Client: The target is an archaeal DNA-directed RNA polymerase RBP11-like dimerisation domain-containing protein: MIKMEKVVFEKNKIKLMFKPFDQGMLNAINKKIWEDKSVKKSGFQVTHPEVGEAIFTLETEKTDAKKVWNNAVAELKKQFKEISN

The starting nanobody, numbered sequentially along the chain, is: QVQLVETGGGLVQAGGSLRLSCVASGGIFYILKMGWFRQAPGKERDFVAGIEIDSGDTYYQDSVKGRFTISRDNAKNTVYLQMNSLKPEDTAVYYCKALVSEYPGSYYGDNVWGRGTLVTVSS

Predicted structure:
Amino acid sequence: MIKMEKVVFEKNKIKLMFKPFDQGMLNAINKKIWEDKSVKKSGFQVTHPEVGEAIFTLETEKTDAKKVWNNAVAELKKQFKEISN
Amino acid sequence: QVQLVETGGGLVQAGGSLRLSCVASGGIFYILKMGWFRQAPGKERDFVAGIEIDSGDTYYQDSVKGRFTISRDNAKNTVYLQMNSLKPEDTAVYYCKALVSEYPGSYYGDNVWGRGTLVTVSS
Repeated sequence: MIKMEKVVFEKNKIKLMFKPFDQGMLNAINKKIWEDKSVKKSGFQVTHPEVGEAIFTLETEKTDAKKVWNNAVAELKKQFKEISN
Repeated sequence: QVQLVETGGGLVQAGGSLRLSCVASGGIFYILKMGWFRQAPGKERDFVAGIEIDSGDTYYQDSVKGRFTISRDNAKNTVYLQMNSLKPEDTAVYYCKALVSEYPGSYYGDNVWGRGTLVTVSS
């Protein structure tokens, strides 16, 4: 089971810890996040490979970082639903 | 500091083609993604096309699929946008964007923008 912890949770900056992480999922999310013009920094770093821990960082200019994250997740869910049809 | 320079903009008739180039230069860096955004007069800057530099995977906004092709030349730190079957609604300033890391093996980085190149598509 994937567990996610909020390490930083501010209006313009979030850091989420995943343990274990899914590289394909985080790459797909980051792809959608990167399409947003307000994003200053994004992506993930593997912190403890043996236990599959990674931290995803998202930093935005004016837009709420949580909104950017939630939109990216929603767009991916939409794409998966279309494939499942 | 990483700098992005776009070239290839200009005036073209509807139905025509243009090829944009974006060259990345500067100190030591690792480019994770590159791509194109555009901003039409009075509009927000919107995503057009992107490419994952390592894998070569490409992705496009729906309105340009089949007409625009993004490609890369990793040896030159350059991406291209081939724009075919151009329409007046493609008129915009086109901006190059890159996600750039200071560290090899990282999937985390800073976004860098170019200064833009104007594309005008006439009727």

Consultant: All structures and binding effects here are computed predictions; none come from measurements.

Client: Does G109F weaken predicted binding?

Consultant: Yes, drastically. G109, in the binder's CDR3 loop, makes a backbone hydrogen bond with S42 on a target strand. With phenylalanine, the complex can't be modelled reliably. Backbones paired this closely probably leave no room for a ring, so the starting design remains the parent.

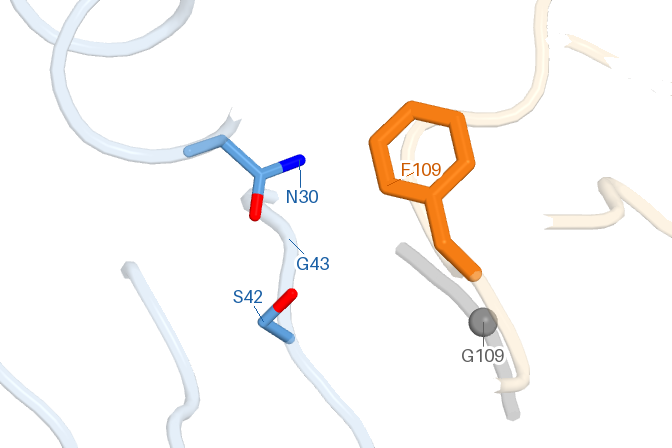
G109F near target N30, S42 and G43, with the old side chain gray, the new one orange and target residues blue. In every panel, a dashed line is a polar contact in that particular model; the description keeps to bonds found in a majority of the models.

Client: What's the verdict on N111Y?

Consultant: Unfavourable, with weaker predicted binding. The side chain of N111, also in CDR3, hydrogen-bonds to target W34 and the backbone of V39 and K40. Tyrosine keeps a backbone-to-backbone bond with K40, spreads across those residues and K41, and bonds to S42, but loses the asparagine's side-chain bonds. Broader contact apparently can't replace a well-placed amide.

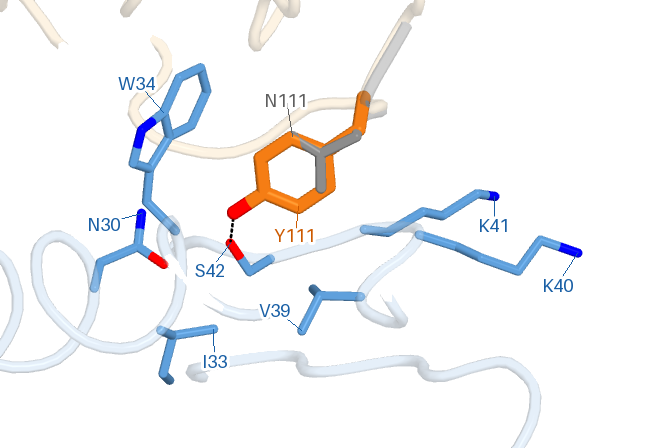
N111Y beside target W34, V39, K40, K41 and S42.

Client: Is Y107L deleterious to binding of the target?

Consultant: Yes, it's predicted to be deleterious. Y107 in CDR3 rests against target Q23 and F44, hydrogen-bonding to Q23 and pairing with F44's backbone. Leucine retains only the packing against F44. It is shorter and has no hydroxyl, which likely explains why it lets go of Q23.

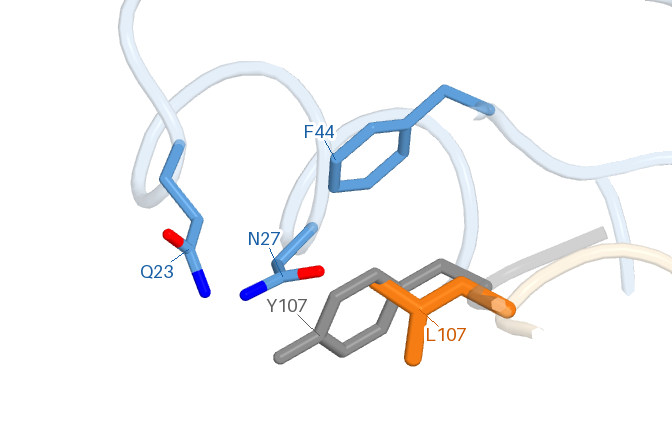
Y107L with target Q23, N27 and F44.

Client: Is G50V likely to make the binder stickier toward the target?

Consultant: No, it's predicted to be far less sticky. G50 in CDR2 just grazes target W34, and valine leaves no dependable model of the complex. Such light contact may look like space to fill, but the missing side chain may be what lets the tryptophan fit.

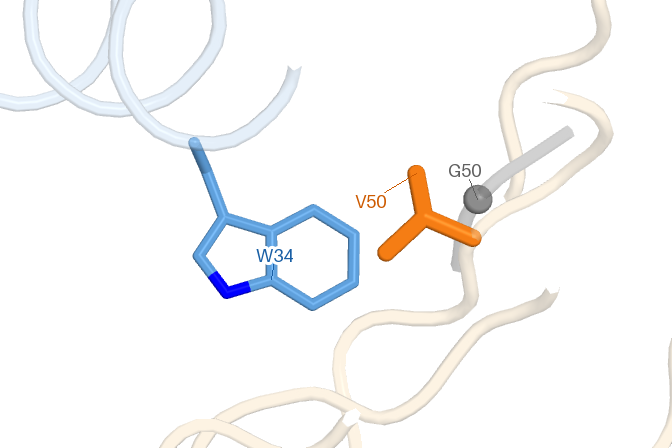
G50V next to target W34.

Client: Weaker or stronger: the binder with G109R?

Consultant: Much weaker, by prediction. Glycine's backbone bond to target S42 gives way to a complex with no credible arrangement. A flexible, charged side chain fares as poorly as the aromatic one, suggesting that the problem is bulk, or a backbone shape that needs glycine.

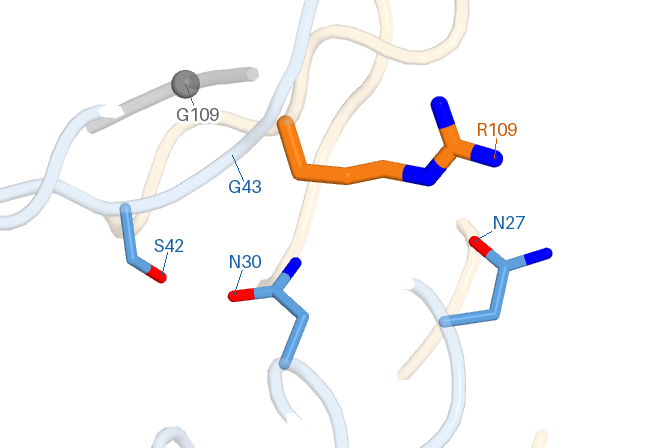
G109R among target N27, N30, S42 and G43.

Client: Summarise the binding consequence of the D110G variant.

Consultant: Enhanced predicted binding, so this becomes the parent. D110 in CDR3 lies against target K41 and forms a salt bridge with it, whereas glycine only brushes K40 and K41. The binder's framework residue F37 also loses contact with target W34. These losses don't explain the gain. Perhaps glycine lets the loop settle more comfortably, while an exposed salt bridge, competing with water, is worth little.

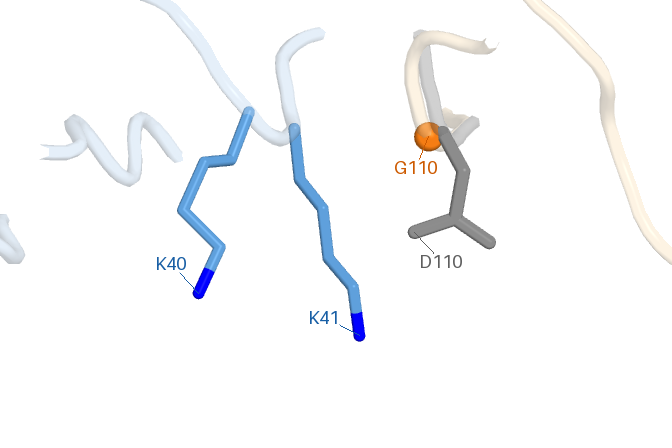
D110G beside target K40 and K41.

Client: Does N111M weaken binding relative to this new parent?

Consultant: Yes, the predicted loss is large. Methionine touches target W34, V39 and K40 and keeps the backbone pairing with K40, and binder F37 regains its contact with W34. But the side-chain hydrogen bonds to W34 and V39's backbone disappear. As with tyrosine, packing seems a poor substitute for satisfying those polar groups.

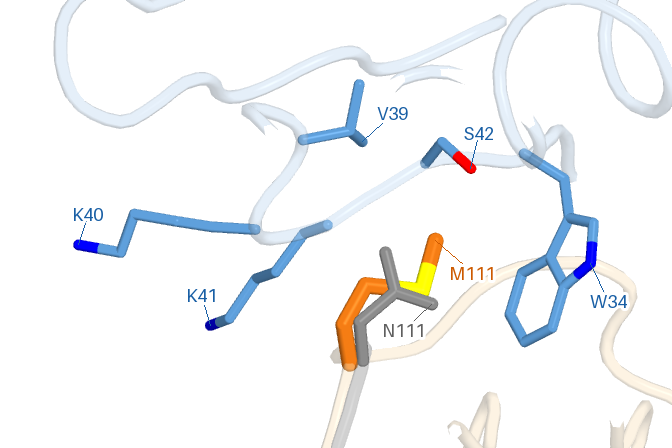
N111M with target W34, V39, K40, K41 and S42.

Client: What's the verdict on Y107R?

Consultant: Strongly unfavourable for predicted binding. Tyrosine both touches and hydrogen-bonds to target Q23 and F44, while arginine yields no trustworthy bound structure. Arginine has length and hydrogen-bond donors, but presumably a charged, mobile chain can't stand in for a rigid ring beside F44.

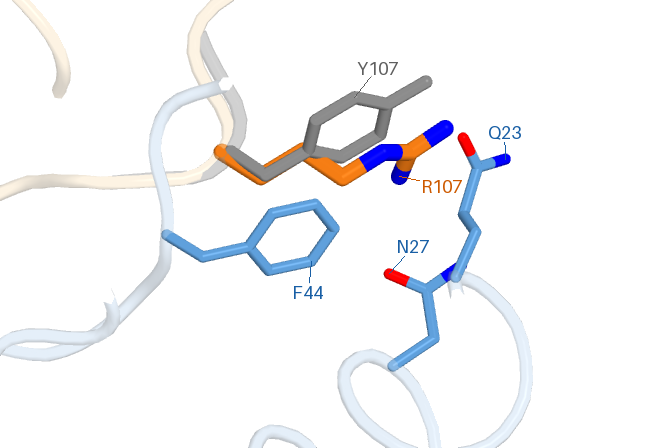
Y107R near target Q23, N27 and F44.

Client: Is Y108P deleterious to binding?

Consultant: Yes, severely so in the prediction. Y108 in CDR3 lies across the target's strand surface, touching the stretch from K41 to Q45 as well as T57. With proline, the binder can't be placed with any certainty. Proline removes the broad side chain and constrains the backbone, and either could upset a loop running along a strand.

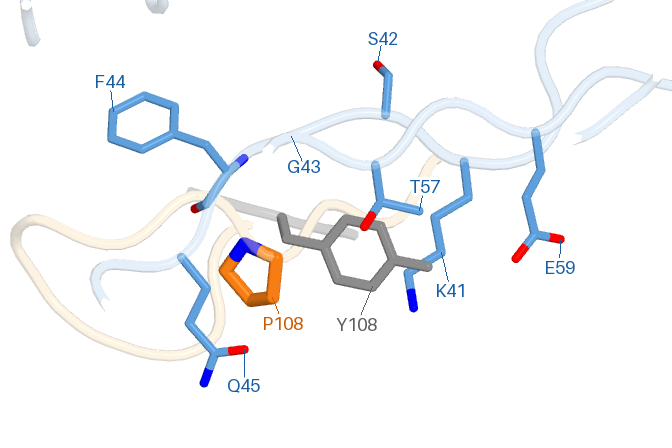
Y108P over target K41 through Q45, T57 and E59.

Client: Is Y108T likely to make the binder stickier?

Consultant: No, it's expected to be much less sticky, and again no reliable complex emerges. Threonine generally suits strands and keeps a hydroxyl, but it is probably too short to cover the patch that tyrosine spans, from target K41 to Q45 and T57.

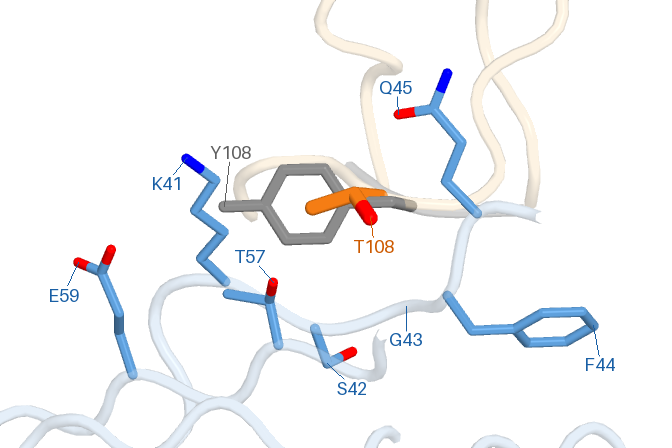
Y108T facing target K41 through Q45, T57 and E59.

Client: Weaker or stronger: Y107L, this time on the parent carrying D110G?

Consultant: Far weaker, as modelled. Tyrosine holds target Q23 and F44 as before, but now the leucine variant has no convincing bound position, where earlier it still touched F44. A loop with an extra glycine might depend more on its tyrosine anchor, though the contacts don't establish that.

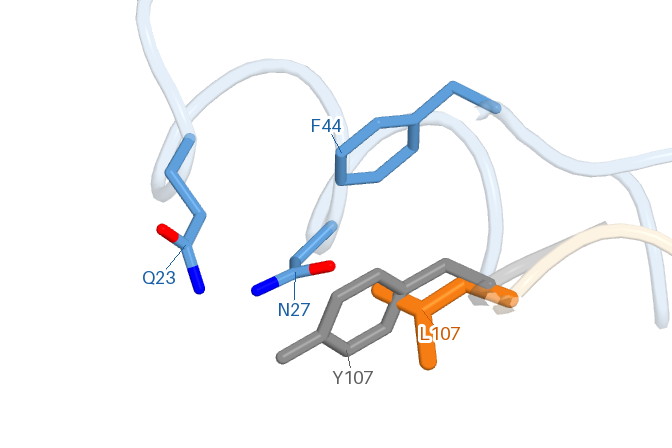
Y107L in the D110G background, with target Q23, N27 and F44.

Client: Summarise the binding consequence of G50S.

Consultant: Greatly reduced predicted binding. Glycine sits at the very edge of target W34, and serine, like valine, leaves the binding arrangement unresolved. Since a small polar side chain does as badly as a branched nonpolar one, I infer that this position has almost no spare room.

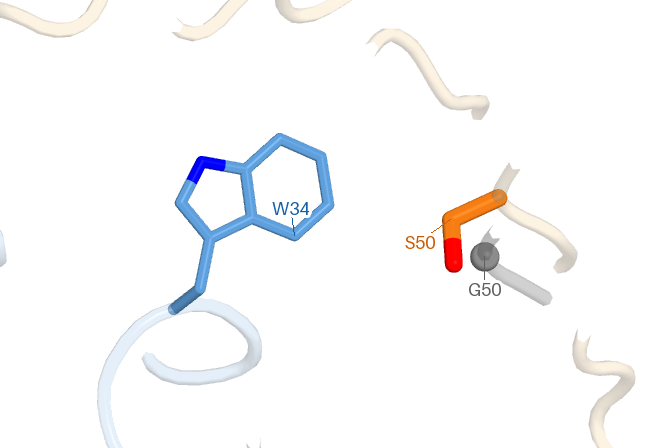
G50S next to target W34.

Client: Does Y107Q weaken binding?

Consultant: Yes, it's predicted to. Glutamine preserves both the backbone bond and the packing with target F44, but loses all contact with Q23. Being able to hydrogen-bond is apparently not enough. Taken with leucine and arginine, this suggests that tyrosine's ring matters for holding a polar tip in the right place.

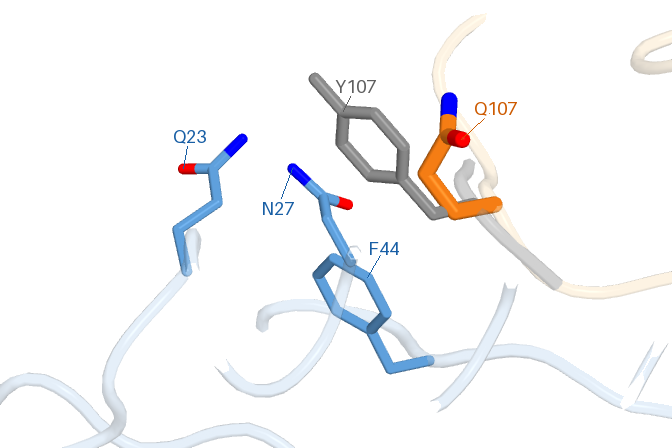
Y107Q with target Q23, N27 and F44.

Client: What's the verdict on Y108K?

Consultant: Very unfavourable, with much weaker predicted binding. Tyrosine's broad contact with the target strands is replaced by a complex too uncertain to interpret. Lysine is long enough, but it is narrow and would bring a positive charge near target K41, both plausible drawbacks.

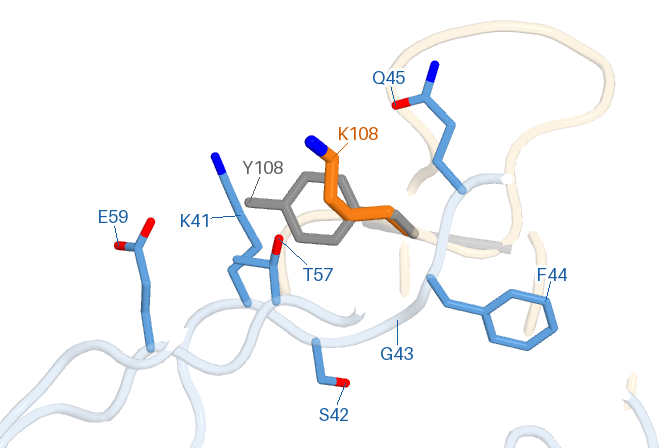
Y108K over target K41 through Q45, T57 and E59.

Client: Is Y108F deleterious to binding?

Consultant: No, it's predicted to be advantageous, and it joins D110G in the parent. Phenylalanine covers the same target residues, K41 through Q45 and T57, and a backbone hydrogen bond with F44 appears. Tyrosine's hydroxyl has no modelled hydrogen-bond partner on the target, so removing it may spare the cost of stripping away its water while preserving the nonpolar cover.

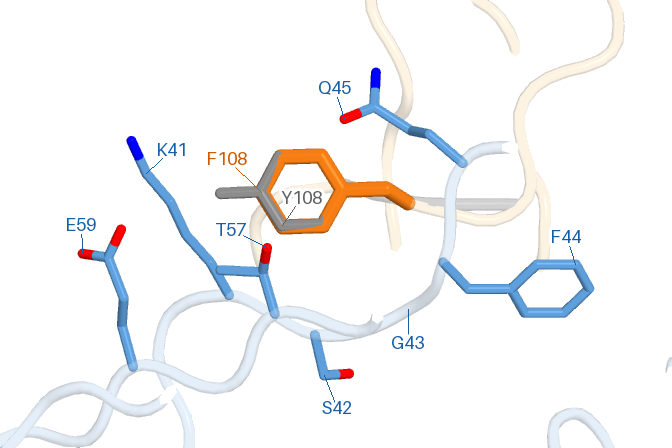
Y108F against target K41 through Q45, T57 and E59.

Client: Is N111Q likely to make the binder stickier?

Consultant: No, far less sticky according to the prediction. Asparagine bonds to target W34 and the backbone of V39 and K40, whereas glutamine gives no believable complex. The amide is the same but sits one carbon farther out, so this site seems to demand exact reach as well as polarity.

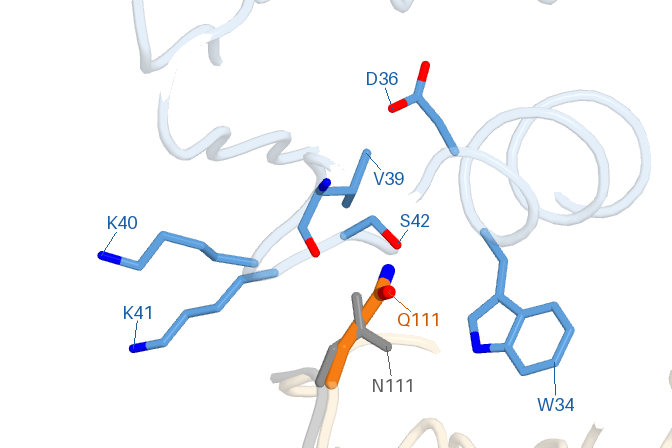
N111Q among target W34, D36 and V39 through S42.

Client: Weaker or stronger: the binder with A98I?

Consultant: Predicted to be much weaker. At position 98, near the base of CDR3, alanine and isoleucine alike make only glancing contact with target W34. The changes lie elsewhere: binder N111 gains a hydrogen bond to target K40's backbone, while binder K97 loses its bond to target D36's backbone. The extra bulk may shift the loop's base, but that exchange hardly explains so large a drop.

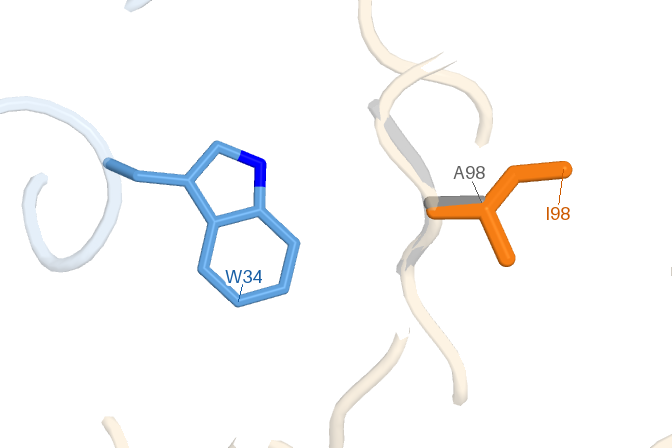
A98I near target W34.

Client: Summarise the binding consequence of K33H.

Consultant: Enhanced predicted binding, and the parent takes on this swap too. K33 in CDR1 leans on target W34, while histidine touches both W34 and K31. Binder F37 and F47 gain contact with W34, and binder D57 forms a salt bridge with K31, although binder N111 stops packing against target K40. Replacing a positive charge with a compact, mostly neutral ring plausibly eases repulsion from K31 and lets this helix sit closer.

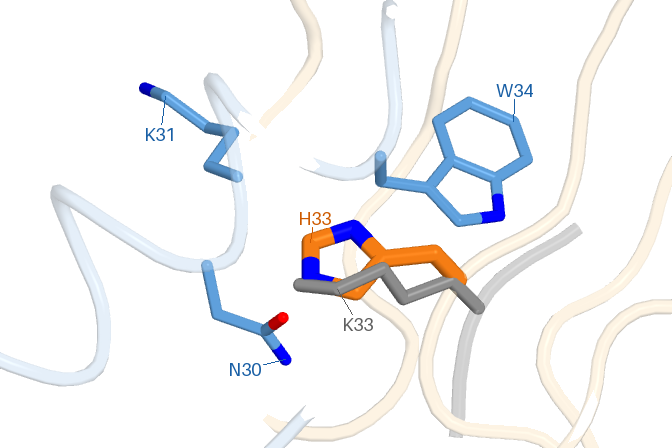
K33H with target N30, K31 and W34.

Client: Does F108L weaken binding?

Consultant: No, predicted binding looks about the same, so the parent keeps F108. Both side chains touch target K41, S42, G43, Q45 and T57. The leucine variant also shows the backbone bond with F44, which the current parent's model lacks. Aromaticity therefore seems dispensable here, provided the side chain is nonpolar and large enough.

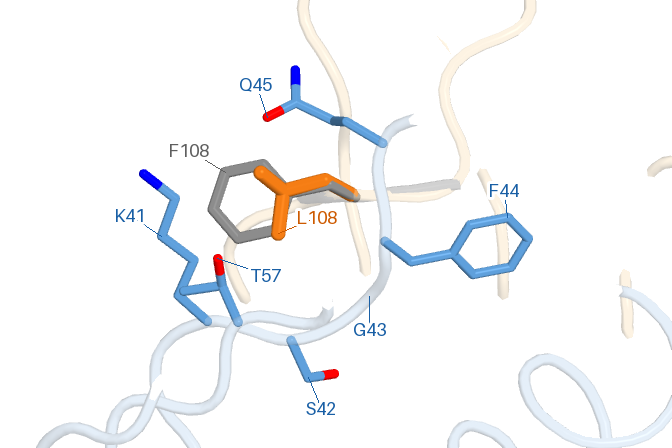
F108L against target K41 through Q45 and T57.

Client: Which design comes out best overall?

Consultant: The one carrying K33H+Y108F+D110G. It is predicted to bind far better than the starting nanobody, with a confidently modelled interface. Its sequence is: QVQLVETGGGLVQAGGSLRLSCVASGGIFYILHMGWFRQAPGKERDFVAGIEIDSGDTYYQDSVKGRFTISRDNAKNTVYLQMNSLKPEDTAVYYCKALVSEYPGSYFGGNVWGRGTLVTVSS

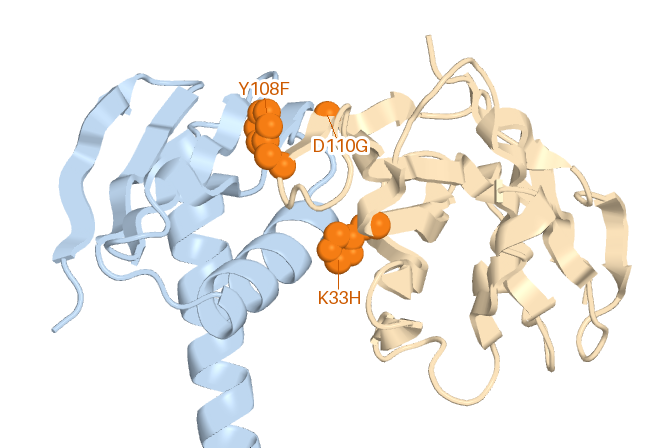
The whole final complex, with the target pale blue, the binder pale orange and the side chains that differ from the start as orange spheres.

Client: What does this target want from a binder?

Consultant: The predictions favour a snug seat for the target's helical W34 and a CDR3 that follows its neighbouring strand. Binder H33, F37, F47, Y59, K97 and L99 surround W34, with histidine preferred to lysine at 33. Binder D57 and E44 supply opposite charges for target K31 and K37, and binder W113 also touches K37. Of these binder positions only 33 is varied, so the others' roles rest on modelled contacts alone.

Along the strand, the models favour tyrosine at binder 107 to bridge target Q23 and F44, and a sizeable nonpolar residue, phenylalanine or leucine, at 108. They favour glycine at 109 for close backbone pairing with target S42, and glycine over aspartate at 110 despite the lost salt bridge. At 111 they favour asparagine, whose short amide reaches target W34 and V39's backbone.

They argue against adding side chains at binder 50 or 109, enlarging A98, putting proline, threonine or lysine at 108, and trading the hydrogen bonds of Y107 or N111 for packing or for a polar group of different reach.